Substitutions in a minibinder against a bacterial exonuclease domain-containing protein

The target is an exonuclease domain-containing protein from bacteria, possibly represented here by a single domain.

Target sequence: MFLIYDTETTGLPNDYKAAWSDSENWPRMVQISWQLHNELGELVEVKNYIVKPEDYEIPYAVAKIHGITTQRAQKQGVSLDFVLQDFNRVLEQSQFVVGHNISFDNNIIGAEFYRKQIATTLAKLNTLDTQHESTTFCALPGGFS

Starting minibinder, 63 residues: MSEFARRAVRRALEHPGLQIMTMRAGGREFRVHAFQDPERNVVAMVFIDVETGEAYVVERKLR

Predicted structure:
């Protein structure tokens, strides 16, 4: 199956090329959404989780962009452990992770798996980055917005 | 274009509700579809320009 997913975070990393085991480099995941599609392109599952913060606050500048304040995430958020286990459940059904600049999102959630010491198959899945795959036929440099 | 890619384009054109996402590239907006041929271990991504209906397909063979 294809797993299309996206994350919202507490900010940006210091180094985009750091391993996700570099816990201080990677921001925290505050929301994840995904869609699971089968080999025929049919929708199988949709999920959306706000993540309950663990000893951090969501900066106001970032919350202004995505609408998730520390207070909202504390009130409405689901435990990080539960979210990571549920994401692993759909990863085990998937052969591909799909998204815009998906390597960023892989590092965001990968850092969360590392912090929790939860095993994951995420690093073994093939990636389909829609930005990368479209560049050839768009014939325009930096064609993504 | 392979027979699988041709079928993938046709399916994407006939079933817009099967889109996995939308995206913008080069000032154009696309709906995106993904399909797999399990027998040949091949994936096709189809990009449909939402304004013109022009279709673009990218095939990727897996290992």
């Amino acid at each position: 199956m294809f797993l299309i997913y996206d994350t919202e975070t507490t900010g940006l990393p210091n180094d985009y090329k750091a391993a996700w085991s570099d816990s201080e480099n990677w921001p925290r995941m505050v929301q994840i959404s995904w869609q699971l599609h089968n080999e025929l392109g049919e929708l199988v599952e949709v999920k959306n989780y706000i993540v309950k913060p663990e000893d951090y606050e969501i900066p106001y500048a970032v919350a202004k962009i995505h609408g998730i304040t520390t207070q909202r995430a504390q009130k409405q958020g689901v435990s990080l452990d539960f979210v990571l286990q549920d994401f692993n459940r759909v990863l085990e059904q998937s052969q591909f992770v799909v998204g815009h600049n998906i390597s960023f999102d892989n590092n965001i959630i990968g850092a969360e798996f590392y912090r929790k010491q939860i095993a994951t198959t995420l690093a073994k899945l093939n990636t389909l980055d829609t930005q990368h795959e479209s560049t050839t036929f768009c014939a325009l440099p930096g064609g993504f917005s | 274009m392979s027979e699988f890619a041709r079928r993938a384009v046709r399916r994407a054109l006939e079933h817009p509700g099967l889109q996995i996402m939308t995206m913008r590239a080069g000032g154009r907006e696309f709906r995106v579809h993904a399909f797999q041929d399990p027998e040949r271990n091949v994936v096709a991504m189809v990009f449909i320009d939402v304004e013109t209906g022009e279709a673009y397909v990218v095939e990727r063979k897996l290992r």

All structures and binding outcomes described here are computed, not measured.

The first mutant, Gln36Trp, is expected to help binding. In the binder's second strand, Gln36 lies against target Phe2 and Glu39, shares a backbone hydrogen bond with Glu39 and also hydrogen bonds to target Gln95. Tryptophan keeps the Phe2 and Glu39 contacts, trades the bond to Gln95 for packing and reaches target Phe96. Its broad ring probably covers the two phenylalanines better than an amide can. Trp36 is carried forward.

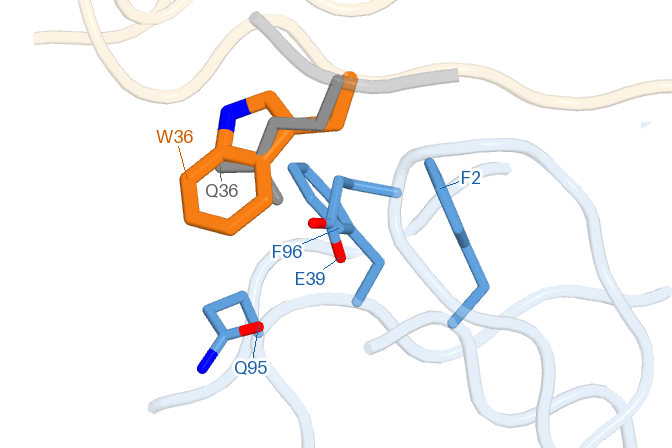
Gln36Trp beside target Phe2, Glu39, Gln95 and Phe96, with the old side chain in gray, the new one in orange and target residues in blue. Only one of the repeated predictions is pictured each time, with dashes for its possible hydrogen bonds; only those that persist from model to model count as bonds in the text.

Ile20Asn is expected to hurt severely. Ile20, in the binder's first strand, rests on target Ile4 and His37 while its backbone hydrogen bonds to target Gln35. Asparagine retains that bond and the Ile4 contact but loses His37. The likely cost is poorer packing, together with the burial of a polar amide against a hydrophobic side chain.

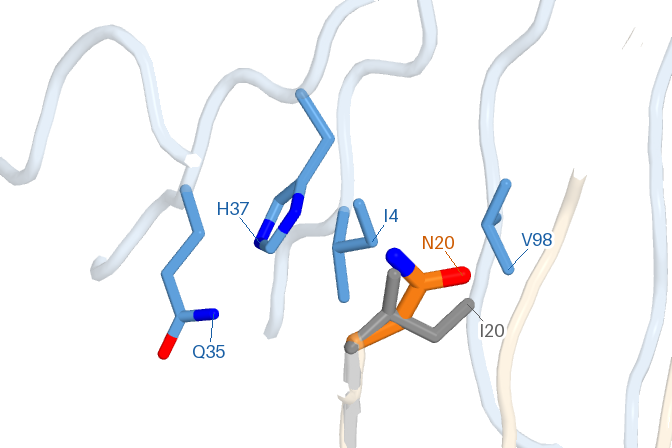
Ile20Asn with target Ile4, Gln35, His37 and Val98.

The double mutant Phe35Lys/Phe47Tyr is also expected to hurt greatly. In the best design so far, binder Phe35 in the second strand covers target Leu40 and Gly41, and binder Phe47 in the third meets target Glu133, Ser134 and Phe137. The mutant cannot be placed reliably on the target, so its contacts are unknown, and neither substitution can be blamed alone.

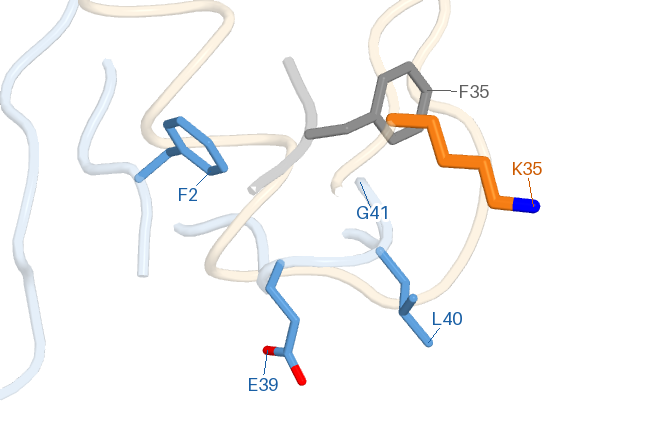
Phe35Lys, superimposed on the earlier design's pose, with target Phe2, Glu39, Leu40 and Gly41.

Ile20Val is expected to make little difference. Valine preserves the packing against target Ile4 and His37 and the backbone bond to target Gln35. Set beside the asparagine result, this suggests that a branched, nonpolar side chain matters more here than its exact length. The binder keeps Ile20.

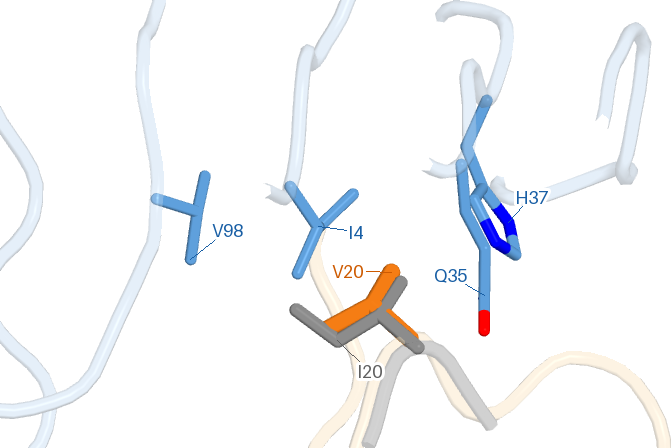
Ile20Val with target Ile4, Gln35, His37 and Val98.

Together, the loop substitutions Leu18Gln/Pro38Lys are expected to help. Binder Leu18 touches target Gly41 and Glu42, whereas glutamine stays against Glu42 and hydrogen bonds to the backbone of target Leu43. Binder Pro38 has no consistent partner, but lysine forms a salt bridge with target Glu39. Elsewhere, binder Gln19 gains a backbone bond to target Gln35, binder Arg11 loses its bonds to target Leu40 and Glu42, and binder Val43 leaves target Leu128. The new polar contacts plausibly suit this acidic target loop, although this mutant does not separate the two substitutions. Both are carried forward.

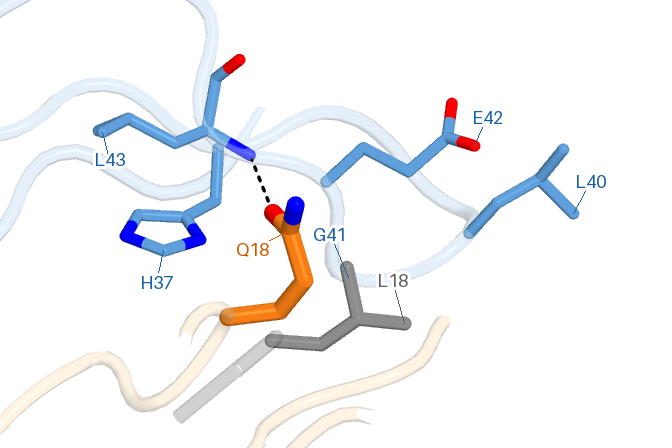
Leu18Gln with target His37, Leu40, Gly41, Glu42 and Leu43.

No appreciable change is expected from Phe47Ala. Alanine still touches target Phe137 but no longer reaches Glu133 or Ser134 on the same helix. Binder Phe30 and Met45 lose their contacts with target Phe137 and Glu133, respectively, and the backbone bond of binder Gln19 disappears. These contacts appear dispensable, but removing them brings no gain, and Phe47 stays in the binder.

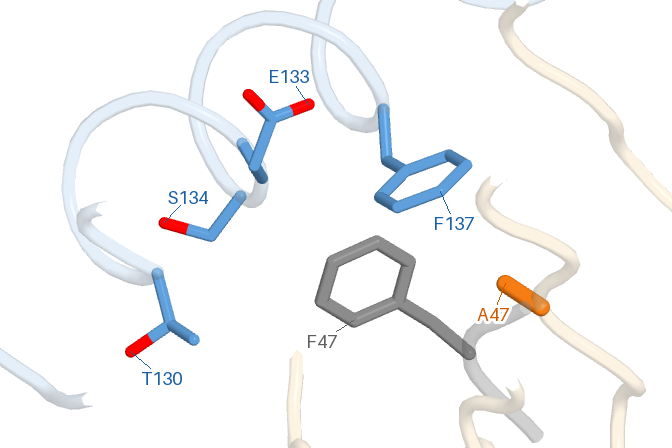
Phe47Ala with target Thr130, Glu133, Ser134 and Phe137.

Gln18Arg/Gln19Asn, at adjacent loop positions, is expected to hurt. Arginine forms a salt bridge with target Glu42 and touches Gly41 but gives up the bond to target Leu43. Asparagine loses the backbone bond to target Gln35 and only grazes His37. Binder Ile20, Val43 and Leu62 gain contacts with target Val98, Leu128 and Asn126, respectively, while binder Phe35 leaves target Leu40 and Gly41 and binder Trp36 leaves target Phe2. The lost aromatic packing may outweigh the gains.

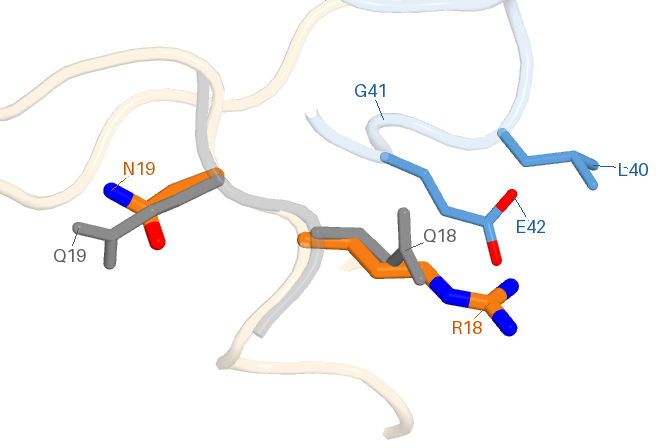
Gln18Arg/Gln19Asn with target Leu40, Gly41 and Glu42, the old binder superimposed on the new pose.

Arg11Leu/Arg28Met is expected to be neutral. In the binder's helix, Arg11 by now only brushes target Leu40, and leucine makes no lasting contact. In its second strand, Arg28 has no regular partner, and methionine just reaches target Cys138. Both positions seem too peripheral to matter much, and neither substitution is kept.

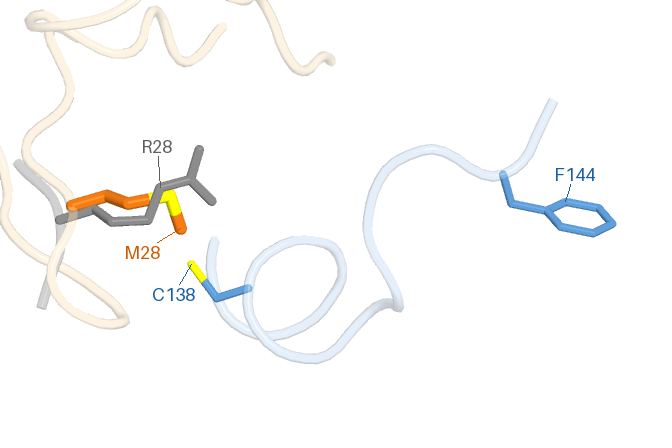
Arg28Met with target Cys138 and Phe144.

With Arg28Met/Tyr56Lys, predicted binding again stays about level. This time the methionine does not settle against the target. Tyr56, in the binder's fourth strand, contacts target Phe137 and Gly143, and lysine retains only Phe137. Its aliphatic stem may be an adequate stand-in for the ring.

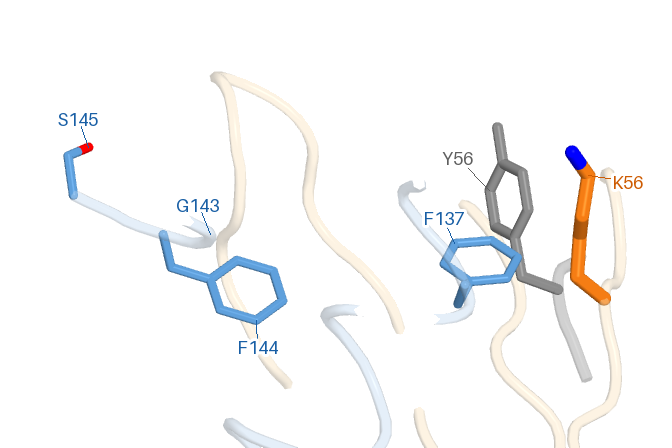
Tyr56Lys with target Phe137, Gly143, Phe144 and Ser145.

Phe30Tyr/Val58Arg is expected neither to help nor to hurt. Either ring at position 30, in the binder's second strand, sits against target Phe137. Val58 in the fourth strand does too, whereas arginine only skims target Glu133, Thr136 and Phe137. Binder Met45 and Phe47 both lose target Glu133, and Phe47 also loses Ser134, a further hint that packing along this stretch of target helix is forgiving.

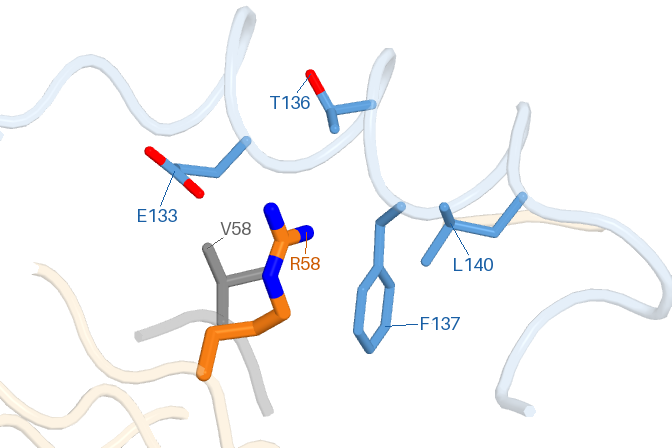
Val58Arg with target Glu133, Thr136, Phe137 and Leu140.

Phe47Glu is expected to leave binding much as it is. Like alanine, glutamate keeps target Phe137 and loses Glu133 and Ser134. Binder Met45 shifts from target Glu133 to Phe137, binder Phe30 leaves that ring, and binder Gln19 loses its backbone bond. Tolerance of a negative charge near target Glu133 suggests that this site is not tightly buried.

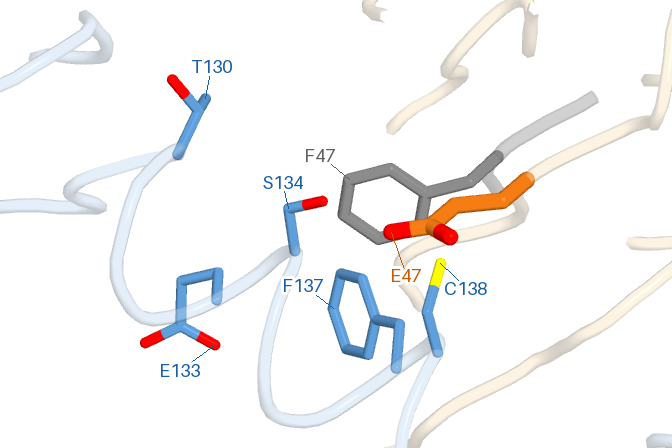
Phe47Glu with target Thr130, Glu133, Ser134, Phe137 and Cys138.

The reversion Gln18Leu is expected to have little effect. Leucine returns to target Gly41 and Glu42, and binder Arg11 regains its bond to the backbone of target Leu40, while the bonds from binder positions 18 and 19 to target Leu43 and Gln35 are lost. Because this mutant still carries Lys38, the earlier gain from Leu18Gln/Pro38Lys probably owes more to the lysine. The best design so far retains Gln18.

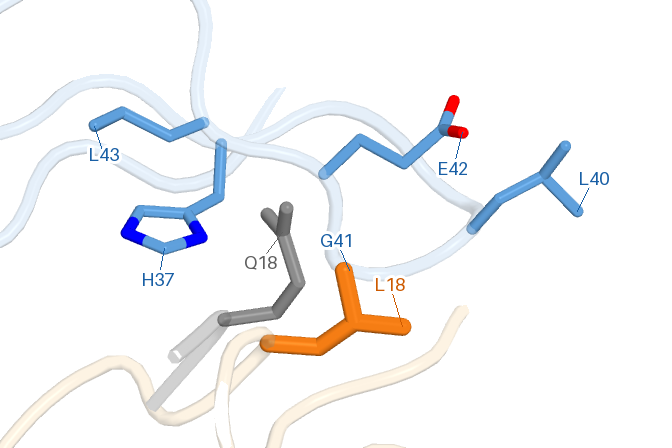
Gln18Leu with target His37, Leu40, Gly41, Glu42 and Leu43.

On its own, Gln18Arg is expected to hurt badly. Arginine stays against target Glu42 and adds a salt bridge to it, but the bond to the target Leu43 backbone is gone. Binder Gln19 also loses its bond to target Gln35, and binder Phe35 comes off target Gly41. Leucine forfeits the same hydrogen bonds without penalty, so their loss is an unlikely explanation. Both arginine mutants disturb binder Phe35, which suggests that the long, charged side chain interferes with packing on this loop, though the contacts do not explain why it fares worse alone.

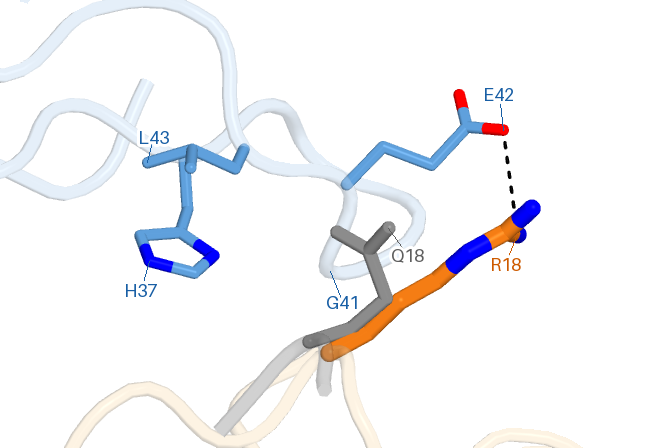
Gln18Arg with target His37, Gly41, Glu42 and Leu43.

For Ala25Glu, the expected effect is negligible. Ala25, in the binder's first strand, scarcely reaches target Ser134. The longer glutamate lies against target Cys138, and binder Gln19 loses its backbone bond. Extra contact with this target helix seems to offer little, and the substitution is not kept.

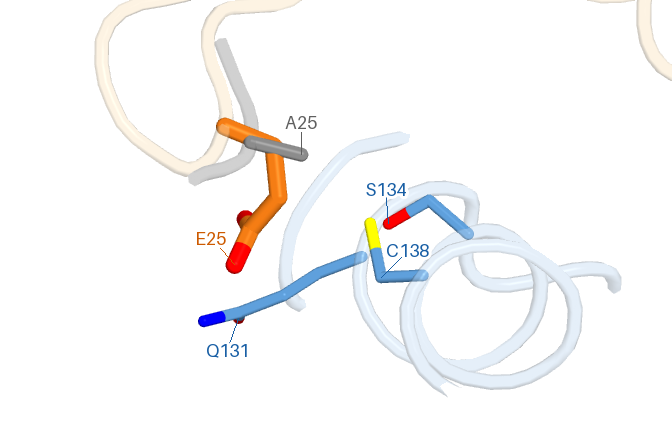
Ala25Glu with target Gln131, Ser134 and Cys138.

Trp36Asn is expected to hurt binding. Asparagine still touches target Phe2, Glu39 and Phe96, keeps the backbone pairing with Glu39 and adds another hydrogen bond to it. However, it loses target Gln95, and the salt bridge from binder Lys38 to target Glu39 breaks. As with the original glutamine, a small amide probably covers this aromatic patch less well than tryptophan.

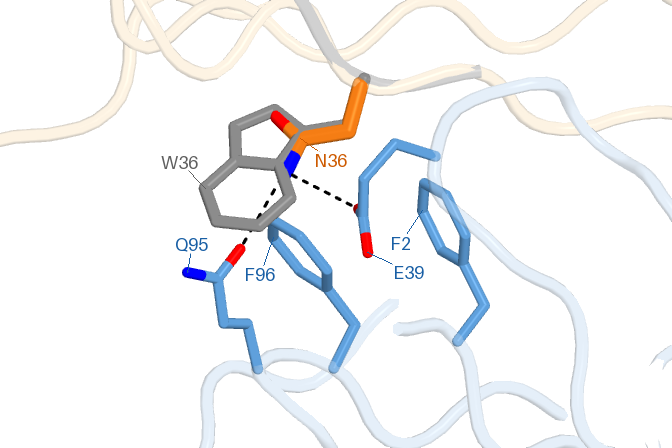
Trp36Asn with target Phe2, Glu39, Gln95 and Phe96.

Met23Asn leaves predicted binding essentially unchanged. In the binder's first strand, Met23 leans on target Thr130 and Ser134. Asparagine stays against Thr130 and hydrogen bonds to target His100, Thr130 and Ser134. These polar partners may just repay the cost of taking the amide out of water. Methionine is retained.

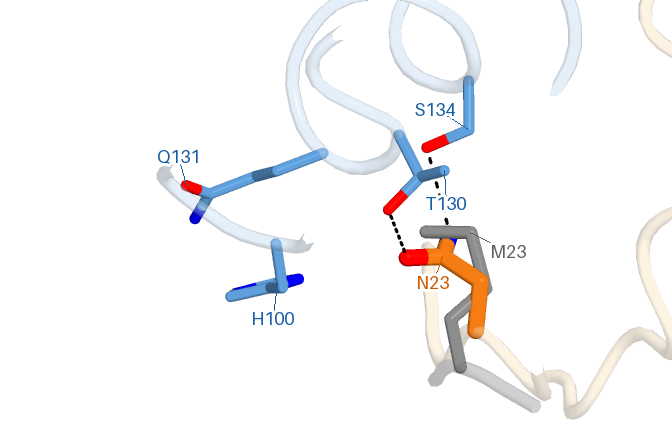
Met23Asn with target His100, Thr130, Gln131 and Ser134.

Ala34Val, in the binder's second strand, is expected to help. Both side chains contact target Phe2, and the only other difference is the loss of binder Gln19's backbone bond, so no new partner accounts for the gain. The additional methyl groups of valine may fit the ring more closely, and its preference for β-strands may steady the sheet. Val34 is carried forward.

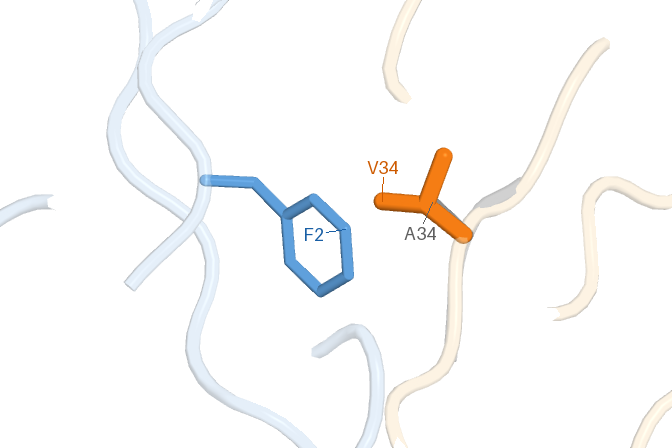
Ala34Val with target Phe2.

Ile20Val/Trp36Leu is expected to hurt by a wide margin. Beforehand, binder Ile20 engages target Ile4, Gln35 and His37, and binder Trp36 spans target Phe2, Glu39, Gln95 and Phe96. No trustworthy arrangement of the complex emerges for the mutant. Since Ile20Val alone is neutral in an earlier design, removal of the tryptophan is the likelier cause, although a combined effect cannot be excluded. Neither substitution is kept.

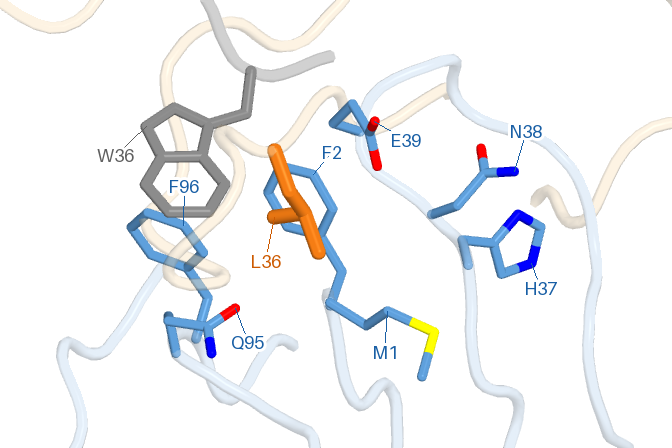
Trp36Leu, superimposed on the earlier design's pose, with target residues including Phe2, Glu39, Gln95 and Phe96.

The best design overall carries Leu18Gln/Ala34Val/Gln36Trp/Pro38Lys. It is predicted to bind far better than the starting design, and its interface is modelled with confidence.

Final sequence: MSEFARRAVRRALEHPGQQIMTMRAGGREFRVHVFWDKERNVVAMVFIDVETGEAYVVERKLR

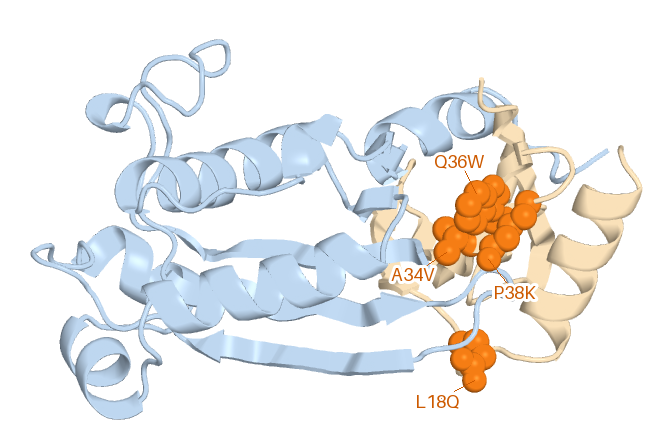
The whole final complex, with the target in pale blue, the binder in pale orange and the side chains that differ from the start as orange spheres.

The predictions favor a binder that covers target Phe2 and Phe96 with nonpolar side chains: tryptophan at binder position 36 and valine at 34, alongside the unchanged Val43 and Leu62. They also favor isoleucine or valine at position 20, against target Ile4 and His37, with backbone hydrogen bonds from positions 20 and 36 to target Gln35 and Glu39. Along the target loop from Glu39 to Leu43, they favor lysine at binder position 38 and accept glutamine or leucine at 18. Binder Phe35 appears worth preserving there, although it is never changed alone.

The predictions disfavor asparagine at binder position 20, smaller replacements for Trp36, and arginine at 18 despite its salt bridge. Binder positions 23, 25, 30, 47, 56 and 58, which face the target helix from Thr130 to Cys138, accept the substitutions tried with no clear gain or loss in expected binding.